# Side-chain replacements in a minibinder against a Cellulomonas MoaD/ThiS family protein

The binder covered a surface of the Cellulomonas MoaD/ThiS family protein made up of several strands, a neighbouring loop and the C-terminal tail. It was a helical minibinder of 90 residues. All structures were predicted, and every outcome was computed from them rather than measured.

Target sequence: MPDTLMVTLRYFAGAGAAAGVEEEQAALPVGSTVADALGGAGDRRGPALTRVIAASSVMVDGVHQHTREATLRDGATLDVLPPFAGG

Starting binder sequence: SPTAKEIGDSFVWLFKLWIGQAFQGVAKQLGPGATEKEVKKVMRKLGLLDEVYDQVQSIARKIVKDKKMLKKVLKILKKEYKKQAKKLAQ

In silico complex, binder last:
């Protein structure tokens, strides 16, 4: 069994500007959570993205996550949605 | 895998919250005893909120893949937007 999974991260509105990309794929250990994936994104891309992520709502496969404790499956899509992006 | 209904319901819940928060932010600028000039400023900001609503539609199209559910979601959120705009104008 593979010991890693692949997820897709999509950054909407101001999250895209902070990340420098609109979308990326990330490899994570099996058992990784939403928080693990988002923490890794901030580590790779910098503190501006970390700050935006902290204020953002997150969806996994189109369903809003009230916490970031859910474990991820291989092929999951995470959507990072900053509040009131149009400002 | 979540169903189209689960995705649609989740999206409506989150974006109703966002729409309400945006209008509350504008409403707080008026406060009690707002002048005519302050009211006119808020009405101009409602046009800017139309642009935010256009972004909500763009996001919905990328997240809510089922076409029938997407139409339902957008109808519900447009109704919520209009309700909040009417309340602010009163």
């Amino acid at each position: 069994m593979p010991d890693t999974l692949m997820v897709t991260l999509r950054y909407f509105a101001g999250a895209g500007a902070a990340a420098g990309v609109e979308e990326e794929q990330a490899a994570l250990p099996v058992g990784s959570t939403v928080a693990d994936a988002l923490g890794g994104a901030g580590d790779r891309r910098g503190p501006a993205l970390t700050r935006v992520i902290a204020a953002s709502s997150v969806m996994v496969d189109g369903v809003h996550q009230h916490t970031r404790e859910a474990t991820l499956r291989d092929g999951a899509t995470l959507d990072v949605l900053p509040p009131f992006a149009g400002g | 895998s979540p169903t189209a209904k689960e995705i649609g319901d989740s999206f409506v819940w989150l974006f109703k919250l966002w729409i309400g928060q945006a209008f509350q932010g504008v409403a707080k600028q008026l406060g009690p005893g707002a002048t005519e000039k302050e009211v006119k400023k808020v009405m101009r900001k409602l046009g800017l909120l139309d642009e935010v609503y256009d972004q909500v539609q763009s996001i919905a199209r990328k997240i809510v893949k089922d076409k029938k559910m997407l139409k339902k979601v957008l109808k519900i959120l447009k109704k919520e937007y209009k309700k909040q705009a009417k309340k602010l104008a009163q």

At the outset, the binder's first helix ran from the target's Gly62–His64 loop, across its strand residues Ser57, Met59 and Leu81, to its Pro82–Phe84 tail segment. The third helix reached from target Phe84 to target Arg10, Phe12 and Asp79. Each step made one or more replacements in the working design, meaning the best binder obtained up to that point, and was judged against it.

## Step 1: tryptophan 18 to tyrosine, glutamine 55 to leucine, isoleucine 63 to methionine

These replacements left the binder's predicted hold on the target tighter, and all were carried forward. Binder Tyr18 kept the tryptophan's packing against target Pro83 and Phe84, gave up target Leu81 and formed a hydrogen bond to the backbone of target Pro82. Binder Leu55 reached target Phe84, whereas the glutamine had made no steady contact. Binder Met63 exchanged target Gly62 for Leu81 and bonded through its backbone to target Arg10. A more hydrophobic setting for target Phe84 plausibly helped, but no replacement could be credited individually.

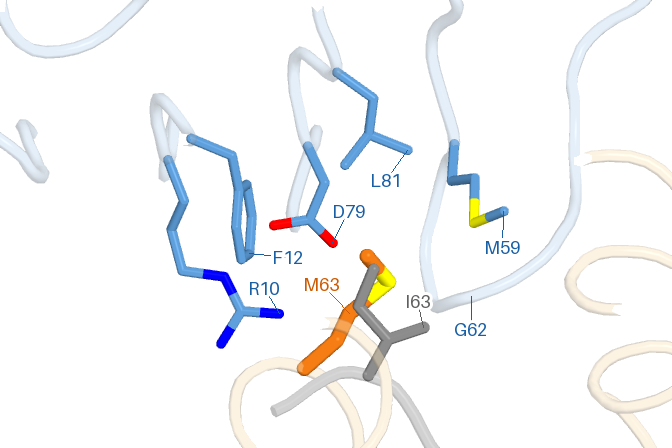
Isoleucine 63 to methionine near target Arg10, Phe12, Met59 and Asp79, with the old side chain gray, the new one orange and target residues blue. The close-ups each come from a single predicted structure, whose polar contacts are dashed; the text counts only contacts that most of the models share.

## Step 2: serine 10 to phenylalanine, tryptophan 13 to methionine, tyrosine 18 to phenylalanine

Here the replacements lowered predicted binding sharply and were discarded. Binder Phe10 spread onto target Ser57 and Leu81 but lacked the serine's hydrogen bond to the backbone of target His64. Binder Phe18 likewise lost the bond to target Pro82, and binder Met13 retained target His64 but not Ser57. The added hydrophobic contact apparently could not offset the loss of the hydroxyls and the indole ring.

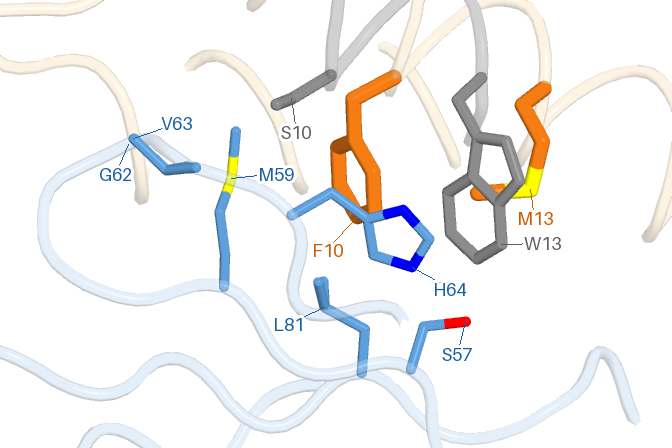
Serine 10 to phenylalanine and tryptophan 13 to methionine near target Ser57, Met59 and His64.

## Step 3: serine 10 to threonine, glutamate 51 to arginine, valine 52 to leucine

In silico, this variant's affinity fell far below that of the working design. Binder Ser10 had bonded to target His64, while binder Glu51 and Val52 had rested against target Phe84. The variant could not be placed reliably on the target, so its contacts offered no explanation.

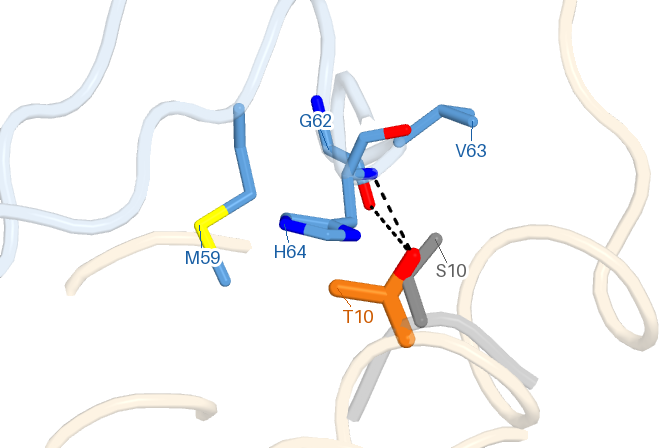
Serine 10 to threonine near target Met59, Val63 and His64.

## Step 4: tryptophan 13 to histidine, leucine 17 to alanine, tyrosine 18 to leucine

The combination left the modelled hold much looser. It shrank the ring that had covered target Ser57 and His64, shortened a leucine that had only grazed target Ser57, and removed the tyrosine bonded to target Pro82. Lost aromatic surface was a possible cause, although no dependable arrangement of the complex emerged.

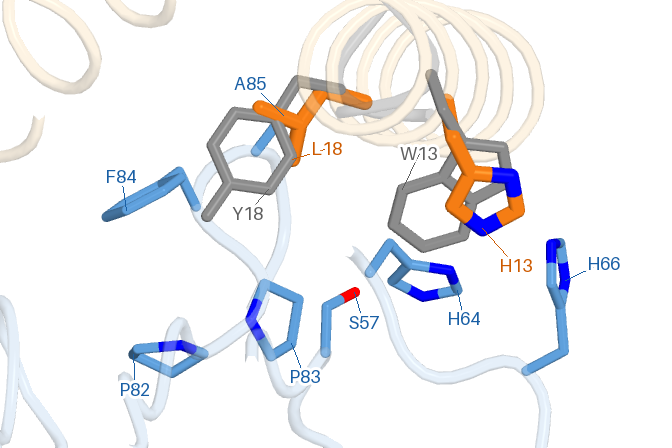
Tyrosine 18 to leucine and tryptophan 13 to histidine near target Ser57, His64, Pro82 and Phe84.

## Step 5: isoleucine 7 to asparagine, serine 10 to histidine, methionine 63 to glutamine

Here computed binding dropped steeply. Binder Ile7 had lain against target Gly62, and binder Met63 against the target's hydrophobic Phe12, Met59 and Leu81. Polar amides may have suited these surfaces poorly, and histidine may have crowded the serine's site, but the new geometry was too uncertain to tell.

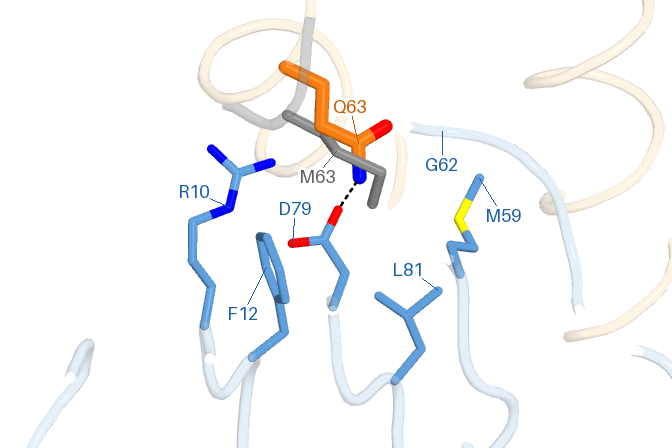
Methionine 63 to glutamine near target Phe12, Met59, Asp79 and Leu81.

## Step 6: serine 10 to leucine, tryptophan 13 to leucine, glutamine 21 to serine

The variant's predicted affinity declined greatly relative to the working design. Binder Ser10 and Gln21 had hydrogen-bonded to the target backbone at His64 and Phe84, respectively, and binder Trp13 had covered target Ser57 and His64. With the binding position unresolved, the loss could not be traced to particular contacts.

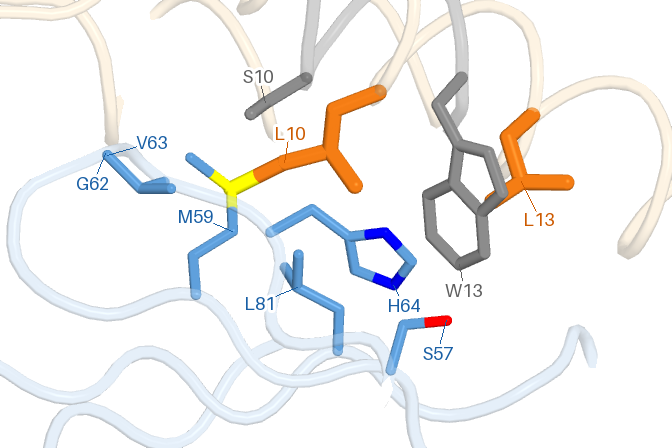
Serine 10 to leucine and tryptophan 13 to leucine near target Ser57, Val63 and His64.

## Step 7: methionine 63 to isoleucine

Restoring isoleucine tightened the predicted hold, and this variant became the working design. Binder Ile63 kept target Phe12 and Asp79 but lacked the methionine's contacts with target Met59 and Leu81 and its backbone bond to target Arg10. The contacts therefore did not explain the gain, though the stiffer, branched side chain may have fitted more readily.

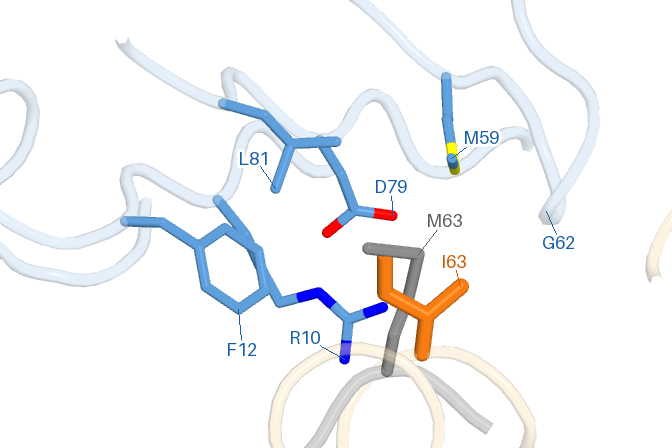
Methionine 63 to isoleucine near target Arg10, Phe12, Met59 and Asp79.

## Step 8: glutamine 21 to asparagine

Here asparagine kept predicted binding about steady, and the working design retained glutamine. Binder Asn21 preserved the packing on target Pro83 and the hydrogen bond to the backbone of target Phe84, and also leaned against the latter. Either amide seemed able to serve this part of the tail.

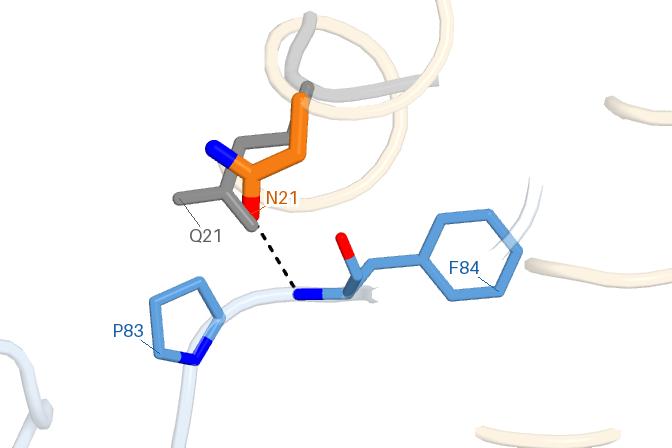
Glutamine 21 to asparagine near target Pro83 and Phe84.

## Step 9: glutamine 21 to leucine, valine 52 to arginine, isoleucine 59 to methionine

In silico, affinity declined severely with these replacements. Binder Leu21, having no amide, lost the glutamine's bond and packing on the target's tail. Binder Met59 left target Phe12 and only brushed target Leu81. Binder Arg52 still met target Phe84, but binder Ala22 and Glu51 no longer did, suggesting that both helices were less well seated.

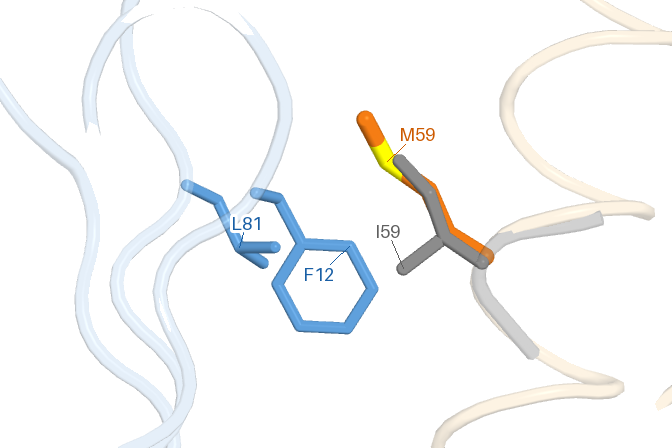
Isoleucine 59 to methionine near target Phe12 and Leu81.

## Step 10: isoleucine 7 to methionine, tryptophan 13 to serine, lysine 62 to tryptophan

Together these left the computed hold looser. Binder Trp62 added packing against target Arg10, Tyr11 and Asp79, but binder Met7 scarcely reached target Gly62. Binder Ser13 offered a hydrogen bond to target His64 in place of the indole's packing. The losses along the first helix may have outweighed the gains on the third.

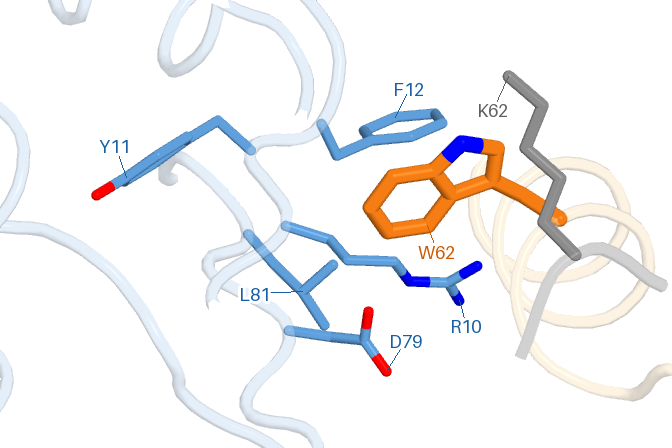
Lysine 62 to tryptophan near target Arg10, Tyr11, Phe12 and Asp79.

## Step 11: serine 10 to leucine

Here leucine alone lowered predicted binding by a wide margin. Binder Leu10 touched target Met59 but lost the serine's packing on target Val63 and His64 and its hydrogen bond to the latter's backbone. Binder Pro2 and Ile7 also parted from that loop. The site appeared to need a small, polar side chain that let the helix approach closely.

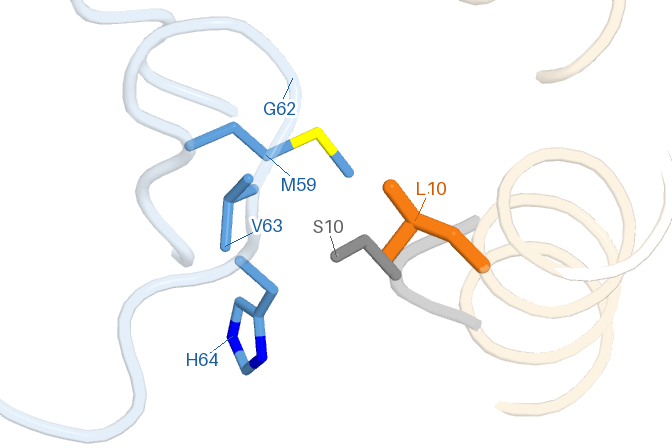
Serine 10 to leucine near target Met59, Gly62, Val63 and His64.

## Step 12: tryptophan 13 to phenylalanine, tyrosine 18 to arginine, valine 52 to isoleucine

This variant's modelled affinity was far below the working design's. Binder Arg18 hydrogen-bonded to target Ser57 and to the target backbone at Leu81 and Pro82. Binder Phe13 exchanged target Ser57 for His66, and binder Ile52 stayed on target Phe84. The contacts gave no clear cause, although confining a flexible, charged arginine might have cost more than its bonds returned.

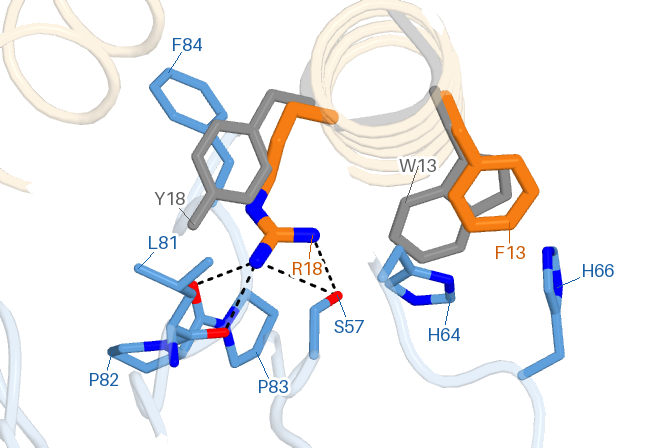
Tyrosine 18 to arginine and tryptophan 13 to phenylalanine near target Ser57, His64, Leu81 and Pro82.

## Step 13: isoleucine 63 to leucine

Leucine left the predicted hold much looser. Binder Leu63 kept target Asp79 and gained a backbone bond to target Arg10, but lost target Phe12. Methionine had reached that ring and still trailed isoleucine, so branching close to the backbone probably mattered more than any one contact.

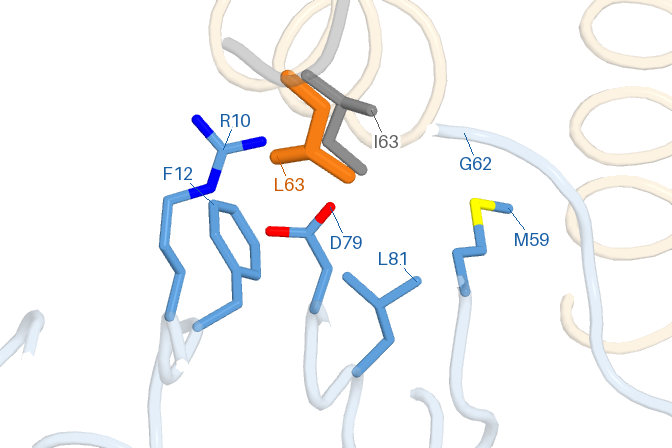
Isoleucine 63 to leucine near target Arg10, Phe12 and Asp79.

## Step 14: tryptophan 13 to valine

Here valine greatly reduced computed binding. Binder Val13 made no lasting contact where the tryptophan had spanned target Ser57 and His64, and binder Ser10 also lost its packing on that histidine. Valine was presumably too short to replace the broad indole, a reading consistent with the declines whenever this tryptophan had been replaced in combination.

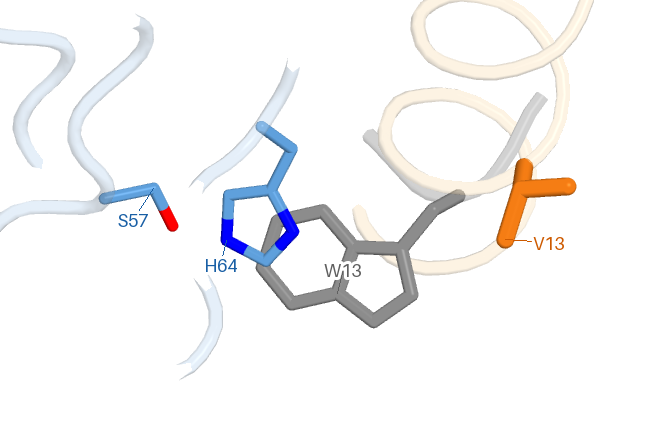
Tryptophan 13 to valine near target Ser57 and His64.

## Step 15: isoleucine 7 to asparagine

In silico, the asparagine variant's affinity declined relative to the working design. Binder Asn7 formed a hydrogen bond to the backbone of target Gly62, where the isoleucine had packed. Glycine leaves its backbone open to close nonpolar contact, which seemed worth more here than a bond that water could also supply.

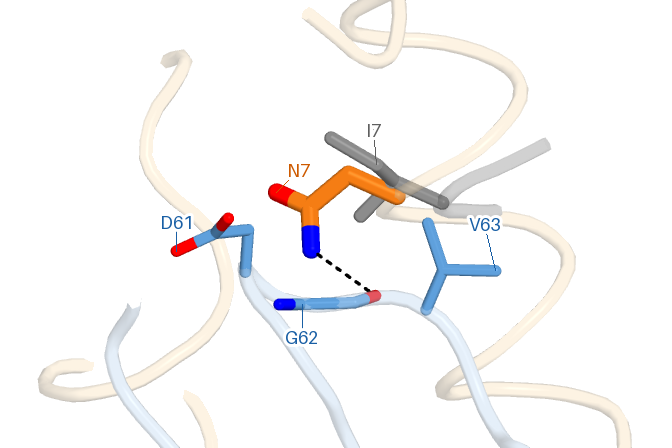
Isoleucine 7 to asparagine near target Asp61, Gly62 and Val63.

## Step 16: valine 52 to tryptophan

Tryptophan loosened the modelled hold. Binder Trp52 found no steady partner, whereas the valine had rested on target Phe84. Binder Tyr18 also lost its bond to target Pro82, and binder Trp13 exchanged target Ser57 for His66. These distant changes suggested that the bulky ring had shifted the binder on the target.

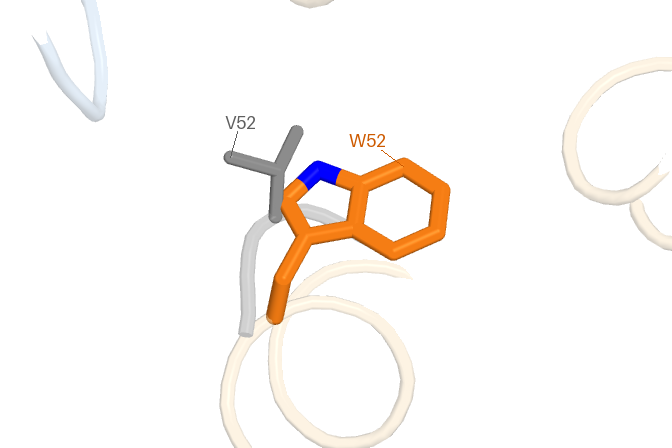
Valine 52 to tryptophan, with the old binder laid onto the new pose and no target residue near enough to draw.

## Step 17: phenylalanine 11 to tyrosine, leucine 17 to threonine, lysine 62 to glutamine

Here the replacements lowered predicted binding. Binder Tyr11 remained on target Met59, and binder Thr17 lost only a marginal contact with target Ser57. Binder Gln62 kept target Phe12 but lost the backbone bond to target Arg10, while binder Ile59 slipped off target Phe12. Because any glutamine has the same backbone atoms as lysine, a small displacement of the third helix seemed likely, though its source was not isolated.

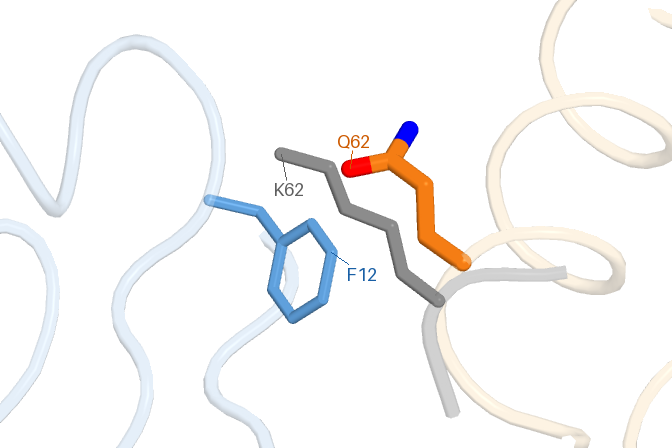
Lysine 62 to glutamine near target Phe12.

## Step 18: phenylalanine 11 to leucine

The leucine variant's computed affinity was about on par with the working design, and it was not adopted. Binder Leu11 only skimmed target Met59, against which the phenylalanine had packed, while binder Ser10 gained contact there. Binder Ile63 lost target Phe12 without evident net cost. An aromatic ring thus appeared dispensable at binder position 11.

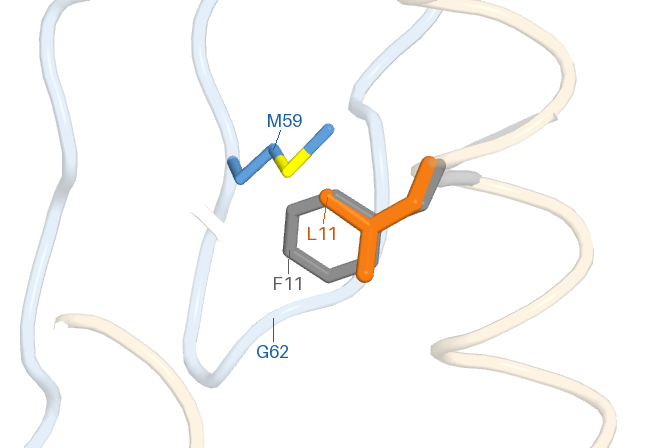
Phenylalanine 11 to leucine near target Met59 and Gly62.

## The resulting design: tryptophan 18 to tyrosine and glutamine 55 to leucine

The best design overall came from step 7. It had a confidently modelled interface and was predicted to bind far better than the starting design. It differed from the start only at binder Tyr18 and Leu55, whose separate shares of the gain were not tested.

Final binder sequence: SPTAKEIGDSFVWLFKLYIGQAFQGVAKQLGPGATEKEVKKVMRKLGLLDEVYDLVQSIARKIVKDKKMLKKVLKILKKEYKKQAKKLAQ

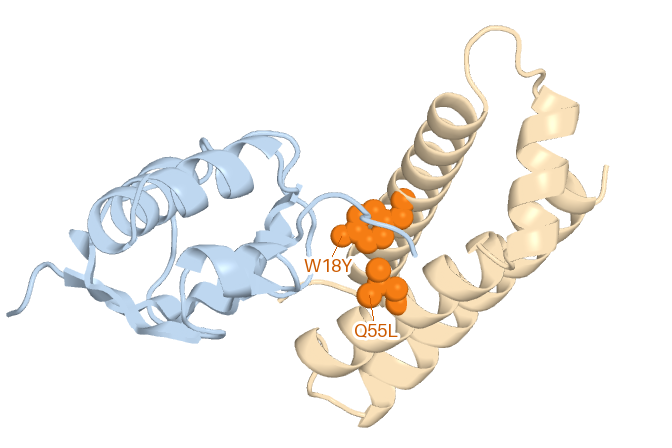
The whole final complex, with the target pale blue, the binder pale orange and side chains that differ from the start as orange spheres.

At the target's Gly62–His64 loop, the predictions favored a nonpolar isoleucine at binder position 7, a small hydrogen-bonding serine at 10 and a broad tryptophan at 13. At the target's tail, they favored a tyrosine at binder position 18 and either amide at 21, both bonding to the target backbone, with a compact valine at 52 and a leucine at 55 against target Phe84. Over the target's strands, they favored isoleucine at binder position 63 and, on weaker evidence from combined replacements, Ile59 and Lys62. Binder position 11 accepted either phenylalanine or leucine.

The predictions disfavored bulk at binder positions 10 and 52, a smaller side chain at 13, a polar amide at 7 and even the isomeric leucine at 63. Extra contacts or hydrogen bonds did not reliably raise predicted affinity, which appeared to depend more on matching the size and shape of each side chain to its site.